Scientist: The target is a Cupin 2 conserved barrel domain-containing protein: MKNYDLNEKIIFSDEKPIKRHFLNAKGFHAALICLKSGVEIPPHPEDYSVLLTVLEGKGIFTDINGEFTLTKNQSIYMKKDEIRGIKAMENLVVLGIQDRSKN

The starting binder is a nanobody, numbered sequentially: EVQLLESGGGEVQPGGSLRLSCAASGFNFDGLSDSWYRQAPGKQREWVSTINSDGKTKYAESVKGRFTISRDNAKNTLYLQMSSLRAEDTAVYYCAKFYEDPEEDEIIILSWGQGTLVTVKP

Backbone model:
Amino acid sequence: MKNYDLNEKIIFSDEKPIKRHFLNAKGFHAALICLKSGVEIPPHPEDYSVLLTVLEGKGIFTDINGEFTLTKNQSIYMKKDEIRGIKAMENLVVLGIQDRSKN
Amino acid sequence: EVQLLESGGGEVQPGGSLRLSCAASGFNFDGLSDSWYRQAPGKQREWVSTINSDGKTKYAESVKGRFTISRDNAKNTLYLQMSSLRAEDTAVYYCAKFYEDPEEDEIIILSWGQGTLVTVKP
């Protein structure tokens, strides 16, 4: 039986986002993304869709429709090939579930 | 950590062309994607184009059909070929590289260059 304690994976860098994969299942991958206040991942496209859920803190999430401020227990879905970005307003912990299906 | 240096900026007339280069140096493993961004005076930095590790390219709508991103892995150099330049393309252009930290598993590093100025004259 595999279980995961995400509290053990929370690490912040003063200058850089921290992304830690913890599950590579068939059809999806899961990662924990940690950004210290003021750190960002600038808007950029990716080859996968992703559901991002805020576990702690507050951040600005950017997609093609604009900027959305999200806090704990709020989510945003970002489609494959569309830009996505994250900027931490507070120390931010995000769960990312990446769609790896071949559809 | 990868260090990035942009070059190729300058002044050009409307309709003109420029080719920007971004030379990468330093220790580098698992590259994920390389991108160009730009920042016009008084504006926020905006995404221009990306080339992923598989060579697939993507462009912001404002530059599609006019700009071409490419990469020469042997020279560790990223390029942006700009054509049909307009006044609104005037900006400092930055390259960026996303890559996995070779010493710490699953940490993503984002490195930026210092920028190169492109000025499109009236």

Colleague: All structures and outcomes here are computed predictions, untested by experiment.

Scientist: The binder's CDR3 residue Glu106 rests against target Arg20. What does aspartate in place of Glu106 do?

Colleague: It ranks about the same, so the starting design remains the template, our best so far. The shorter acid only grazes target Lys19 and Arg20, and other CDR3 contacts drop away without evident cost.

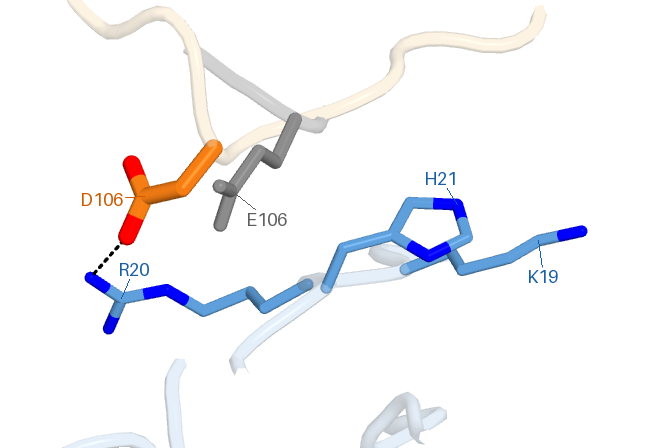
Aspartate (orange) in place of binder Glu106 (gray), with target Lys19, Arg20 and His21 (blue). Only one of the repeated predictions is pictured each time, with dashes for its possible hydrogen bonds; the description keeps to bonds found in a majority of the models.

Scientist: And tyrosine in place of Phe98, which lies in CDR3 against target Ile41 and His44?

Colleague: The calculation strongly disfavors it. No reliable pose emerges; perhaps the site cannot accommodate the added hydroxyl.

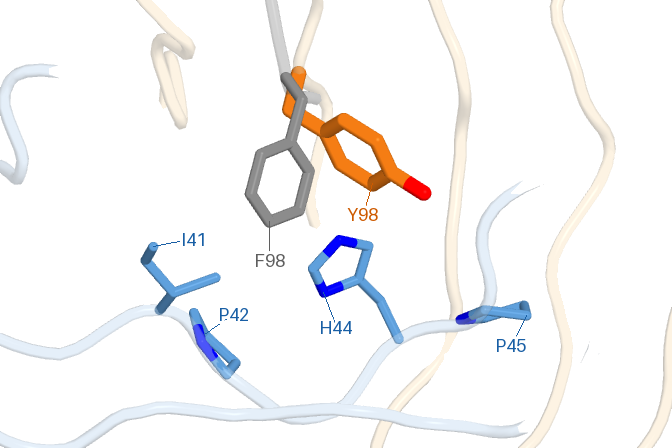
Tyrosine in place of Phe98, with target Ile41, Pro42 and His44.

Scientist: What about methionine in place of Ile109, a CDR3 contact with target Lys16?

Colleague: The ranking hardly moves. Methionine merely brushes that lysine, and binder Glu1 loses its salt bridge to it, suggesting neither original contact contributes much.

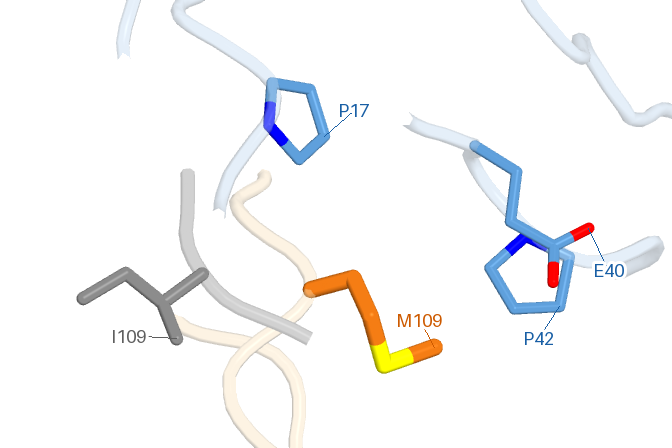
Methionine in place of Ile109, old binder overlaid on the new pose, with target Pro17, Glu40 and Pro42.

Scientist: Back beside target Ile41 and His44, how does histidine in place of Phe98 fare?

Colleague: This candidate ranks worse and has no dependable pose. Both replacement rings are more polar than phenylalanine, so the site probably prefers a nonpolar one.

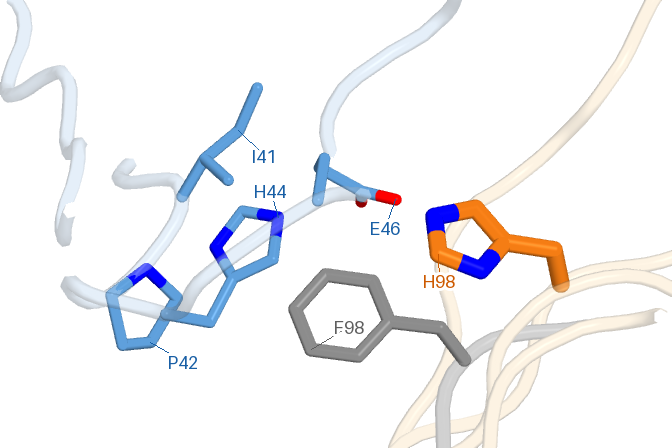
Histidine in place of Phe98, with target Ile41, Pro42 and His44.

Scientist: In CDR2, Lys58 lies against target Pro45 and Asp81, forming a salt bridge with the latter. What about tyrosine in place of Lys58?

Colleague: It ranks far better and becomes the template. Tyrosine touches both residues and hydrogen-bonds to Asp81, while binder framework Arg45 gains a salt bridge with target Glu40. The ring likely offers proline a broad surface while still giving the acid a partner.

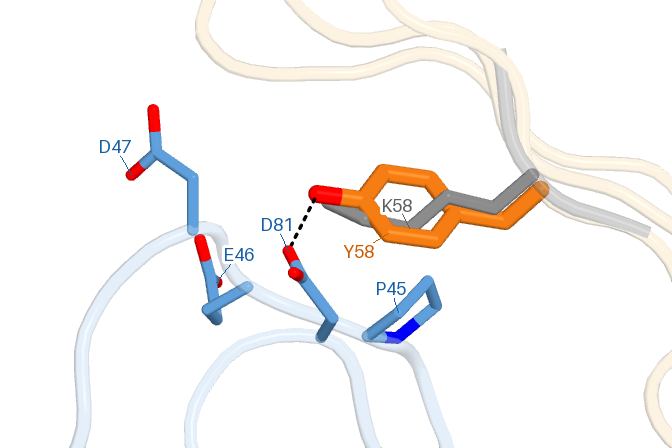
Tyrosine in place of Lys58, with target Pro45 and Asp81.

Scientist: Given those contacts with target Pro45 and Asp81, what follows from methionine in place of Tyr58?

Colleague: That candidate ranks far worse. Methionine reaches both residues, but the hydrogen bond disappears, as does binder Arg45's salt bridge. Nonpolar contact alone seems insufficient here.

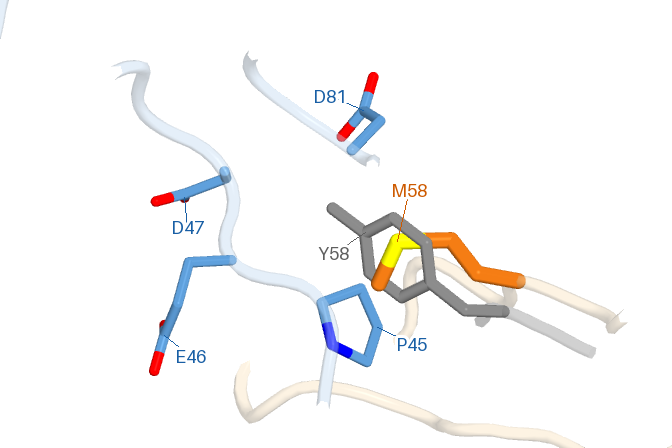
Methionine in place of Tyr58, with target Pro45 and Asp81.

Scientist: Take glutamine in place of Asn52, in CDR2, with aspartate in place of Glu106. In this template Asn52 skims target Asp47, and Glu106 skims target Lys19, Arg20 and His21.

Colleague: The pair ranks about level and is not kept. Glutamine grazes target Pro45, Glu46 and Asp47, and aspartate settles against target His21. Neither gains a hydrogen bond or salt bridge, which may explain the tie.

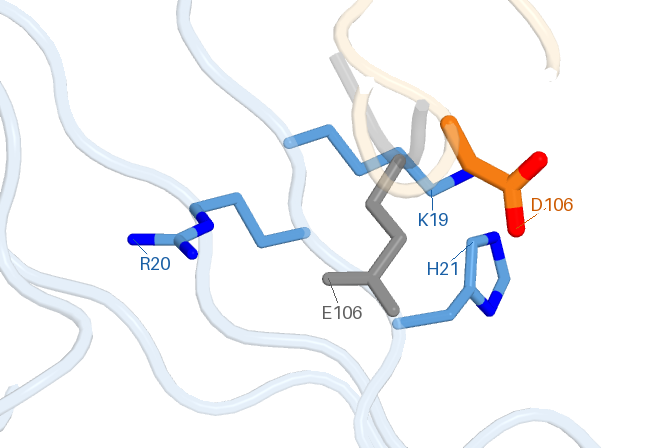
Aspartate in place of Glu106, with target Lys19, Arg20 and His21.

Scientist: What about arginine in place of Glu100 plus asparagine in place of Ile109? Within CDR3, Glu100 has no steady partner and Ile109 now just brushes target Lys16.

Colleague: The calculation favors this candidate, and both substitutions enter the template. Asn109 hydrogen-bonds to that lysine, while Arg100 finds no lasting contact. Binder Phe98 adds contact with target Pro42, and binder Glu106 gains a backbone hydrogen bond to target Lys19 and a salt bridge to target Arg20. The loop may sit better overall, but neither substitution can be credited alone.

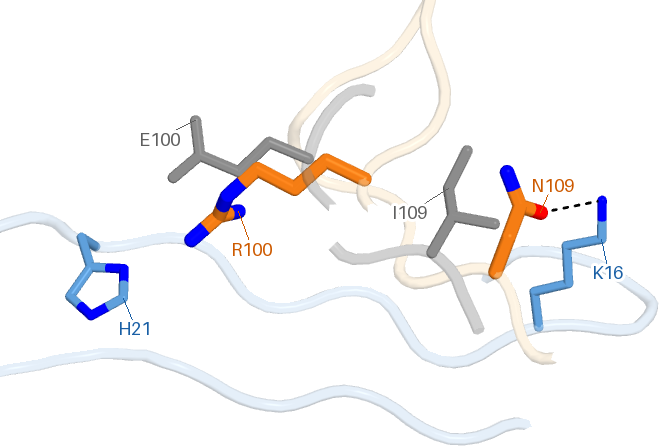
Asparagine in place of Ile109 and arginine in place of Glu100, with target Lys16 and His21.

Scientist: CDR3's Leu110 leans on target Pro42. How does phenylalanine in place of Leu110 compare?

Colleague: About equally, so leucine stays. The ring also covers that proline, though binder Arg45 loses its salt bridge. Extra nonpolar bulk appears tolerable without helping.

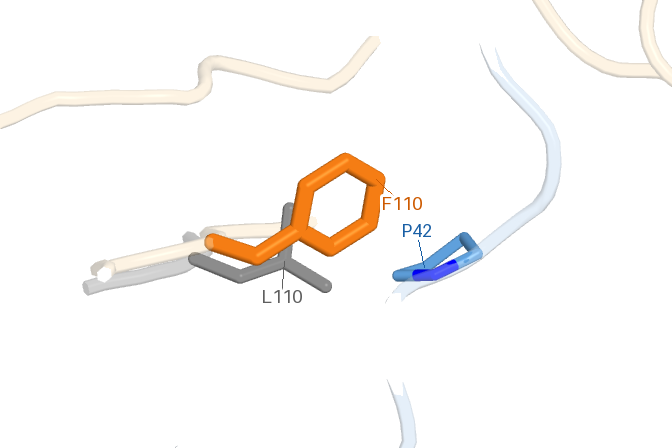
Phenylalanine in place of Leu110, with target Pro42.

Scientist: Consider glycine in place of Tyr58 with leucine in place of Phe98. The tyrosine meets target Pro45 and Asp81, the phenylalanine target Ile41, Pro42 and His44.

Colleague: Together they are heavily disfavored. Glycine makes no steady contact, and leucine scarcely reaches target His44. Stripping two aromatic contacts is the likely cause, though their shares cannot be separated.

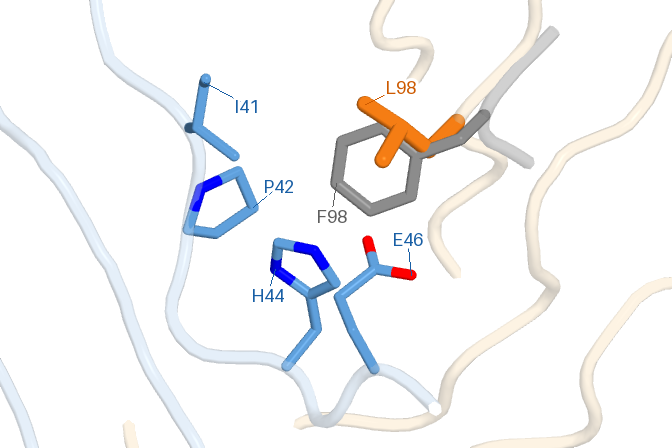
Leucine in place of Phe98, with target Ile41, Pro42 and His44.

Scientist: And arginine in place of Leu110, at its contact with target Pro42?

Colleague: It ranks far worse, with no trustworthy pose to inspect. A charged side chain plausibly suits the proline's nonpolar surface poorly.

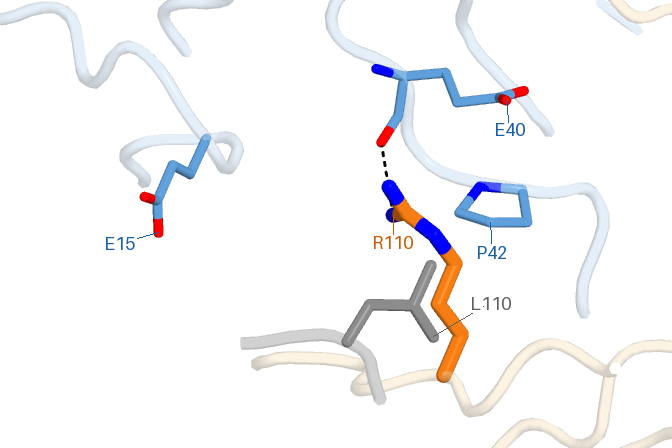
Arginine in place of Leu110, with target Glu15, Glu40 and Pro42.

Scientist: What happens with histidine in place of Tyr58, whose ring covers target Pro45 and whose hydroxyl can bond to target Asp81?

Colleague: The ranking is essentially unchanged, and the template keeps tyrosine. Histidine preserves both contacts and the hydrogen bond, supporting the idea that this position wants a ring with a donor.

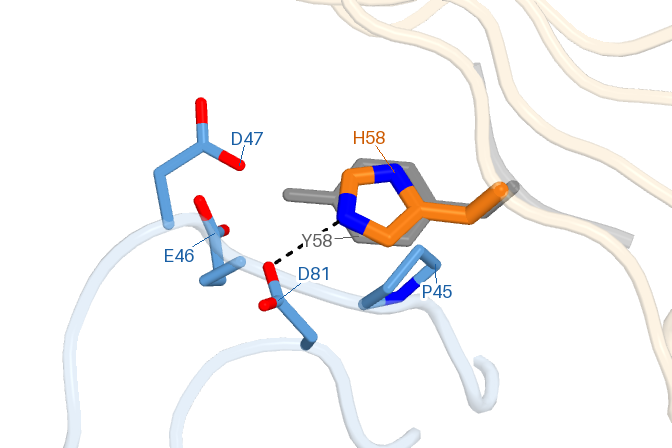
Histidine in place of Tyr58, with target Pro45 and Asp81.

Scientist: How about isoleucine in place of Leu110, again against target Pro42?

Colleague: This one ranks better and becomes the template. Isoleucine touches the same proline, so the contacts don't explain the gain. Branching nearer the backbone might improve the fit.

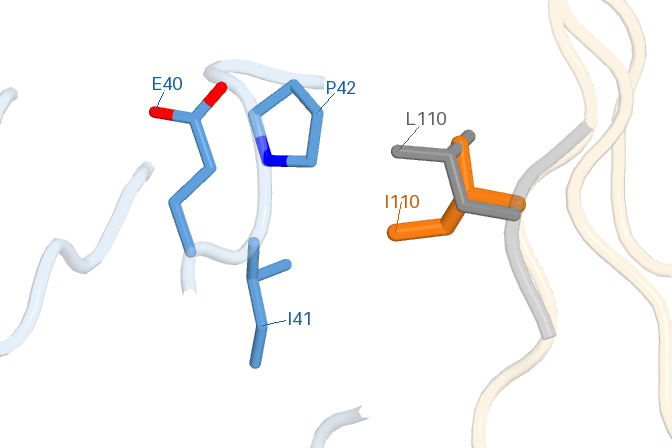
Isoleucine in place of Leu110, with target Glu40, Ile41 and Pro42.

Scientist: CDR3's Ile108 lies against target Pro17 and Lys19, with a backbone hydrogen bond to the proline. What does aspartate in place of Ile108 do?

Colleague: It is disfavored. Aspartate forms a salt bridge with target Lys19, and binder Arg100 hydrogen-bonds to target His21. However, the proline contacts vanish, along with binder Glu106's backbone bond and salt bridge. The new charge pair apparently cannot repay the lost backbone pairing.

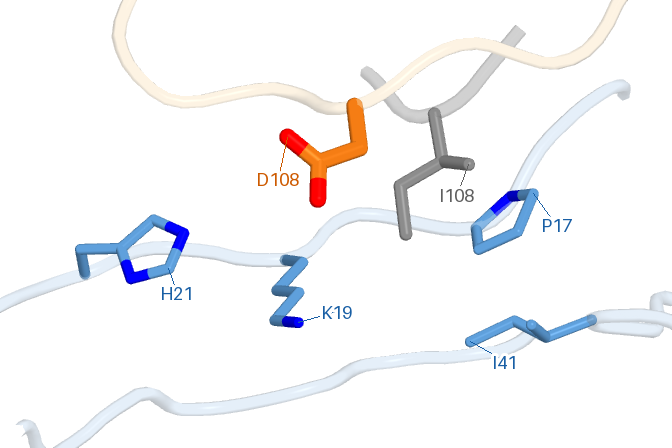
Aspartate in place of Ile108, with target Pro17, Lys19 and His21.

Scientist: And leucine in place of Gly31, in CDR1, with aspartate in place of Glu106? The glycine has no steady contact; the glutamate engages target Lys19 and Arg20.

Colleague: The calculation shows no real preference, so the template stands. Leucine finds no partner, and aspartate retains the backbone bond and salt bridge, suggesting either acid serves.

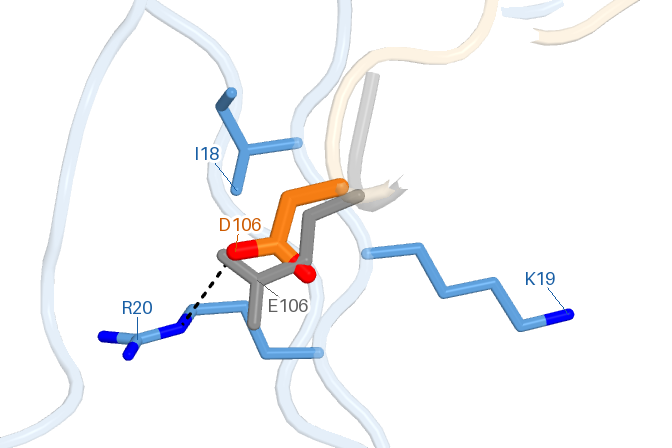
Aspartate in place of Glu106, with target Ile18, Lys19 and Arg20.

Scientist: What about valine in place of Ile108, which touches target Pro17 and Lys19?

Colleague: It ranks about even, and isoleucine stays. Valine loses the lysine but keeps the proline contact and backbone bond, which therefore seem to matter more.

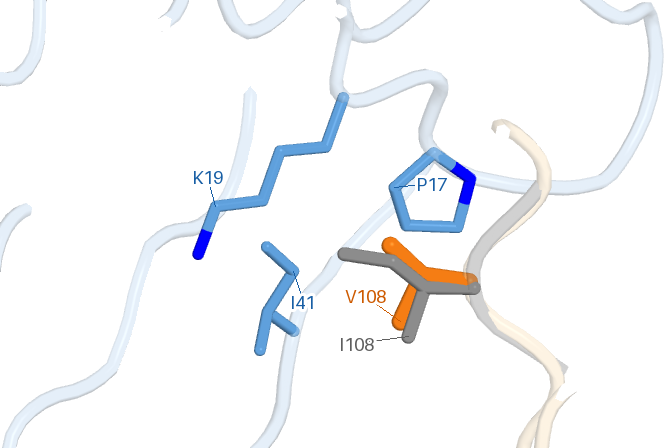
Valine in place of Ile108, with target Pro17, Lys19 and Ile41.

Scientist: Which candidate is best overall?

Colleague: The template with tyrosine in place of Lys58, arginine in place of Glu100, asparagine in place of Ile109 and isoleucine in place of Leu110. It ranks far better than the start, with a confidently predicted interface: EVQLLESGGGEVQPGGSLRLSCAASGFNFDGLSDSWYRQAPGKQREWVSTINSDGKTYYAESVKGRFTISRDNAKNTLYLQMSSLRAEDTAVYYCAKFYRDPEEDEIINISWGQGTLVTVKP

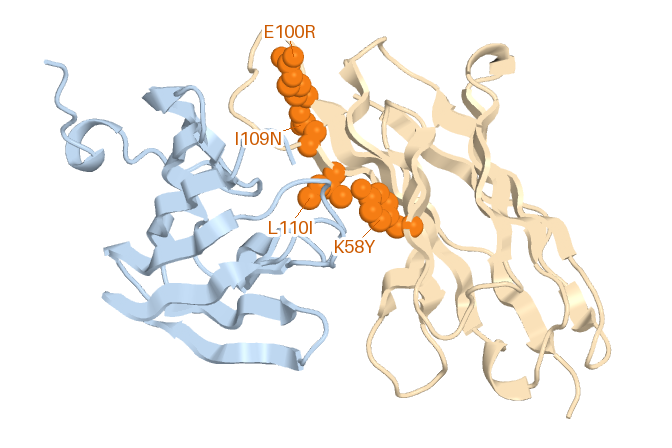
The final complex, target pale blue and binder pale orange, with side chains that differ from the start as orange spheres.

Scientist: So what does this target want from a binder?

Colleague: The predictions favor covering its loop prolines. At target Pro45, they prefer a ring at binder position 58 that also hydrogen-bonds to target Asp81: tyrosine or histidine. Around target Pro42 and His44, they favor binder Phe98 and a nonpolar residue at 110, isoleucine being the best tried. Framework Tyr37, Trp47 and Trp112 also cover these prolines, though no substitution tests them.

They also favor pairing CDR3's backbone with target Pro17 and Lys19, with isoleucine or valine at binder position 108 and either acid at 106 facing target Arg20. Binder Asn109, bonding to target Lys16, is favored in combination with Arg100.

On the binder, the calculations argue against polar rings at 98, methionine at 58, removing both those aromatic residues together, arginine at 110, and aspartate at 108, even though it forms a salt bridge.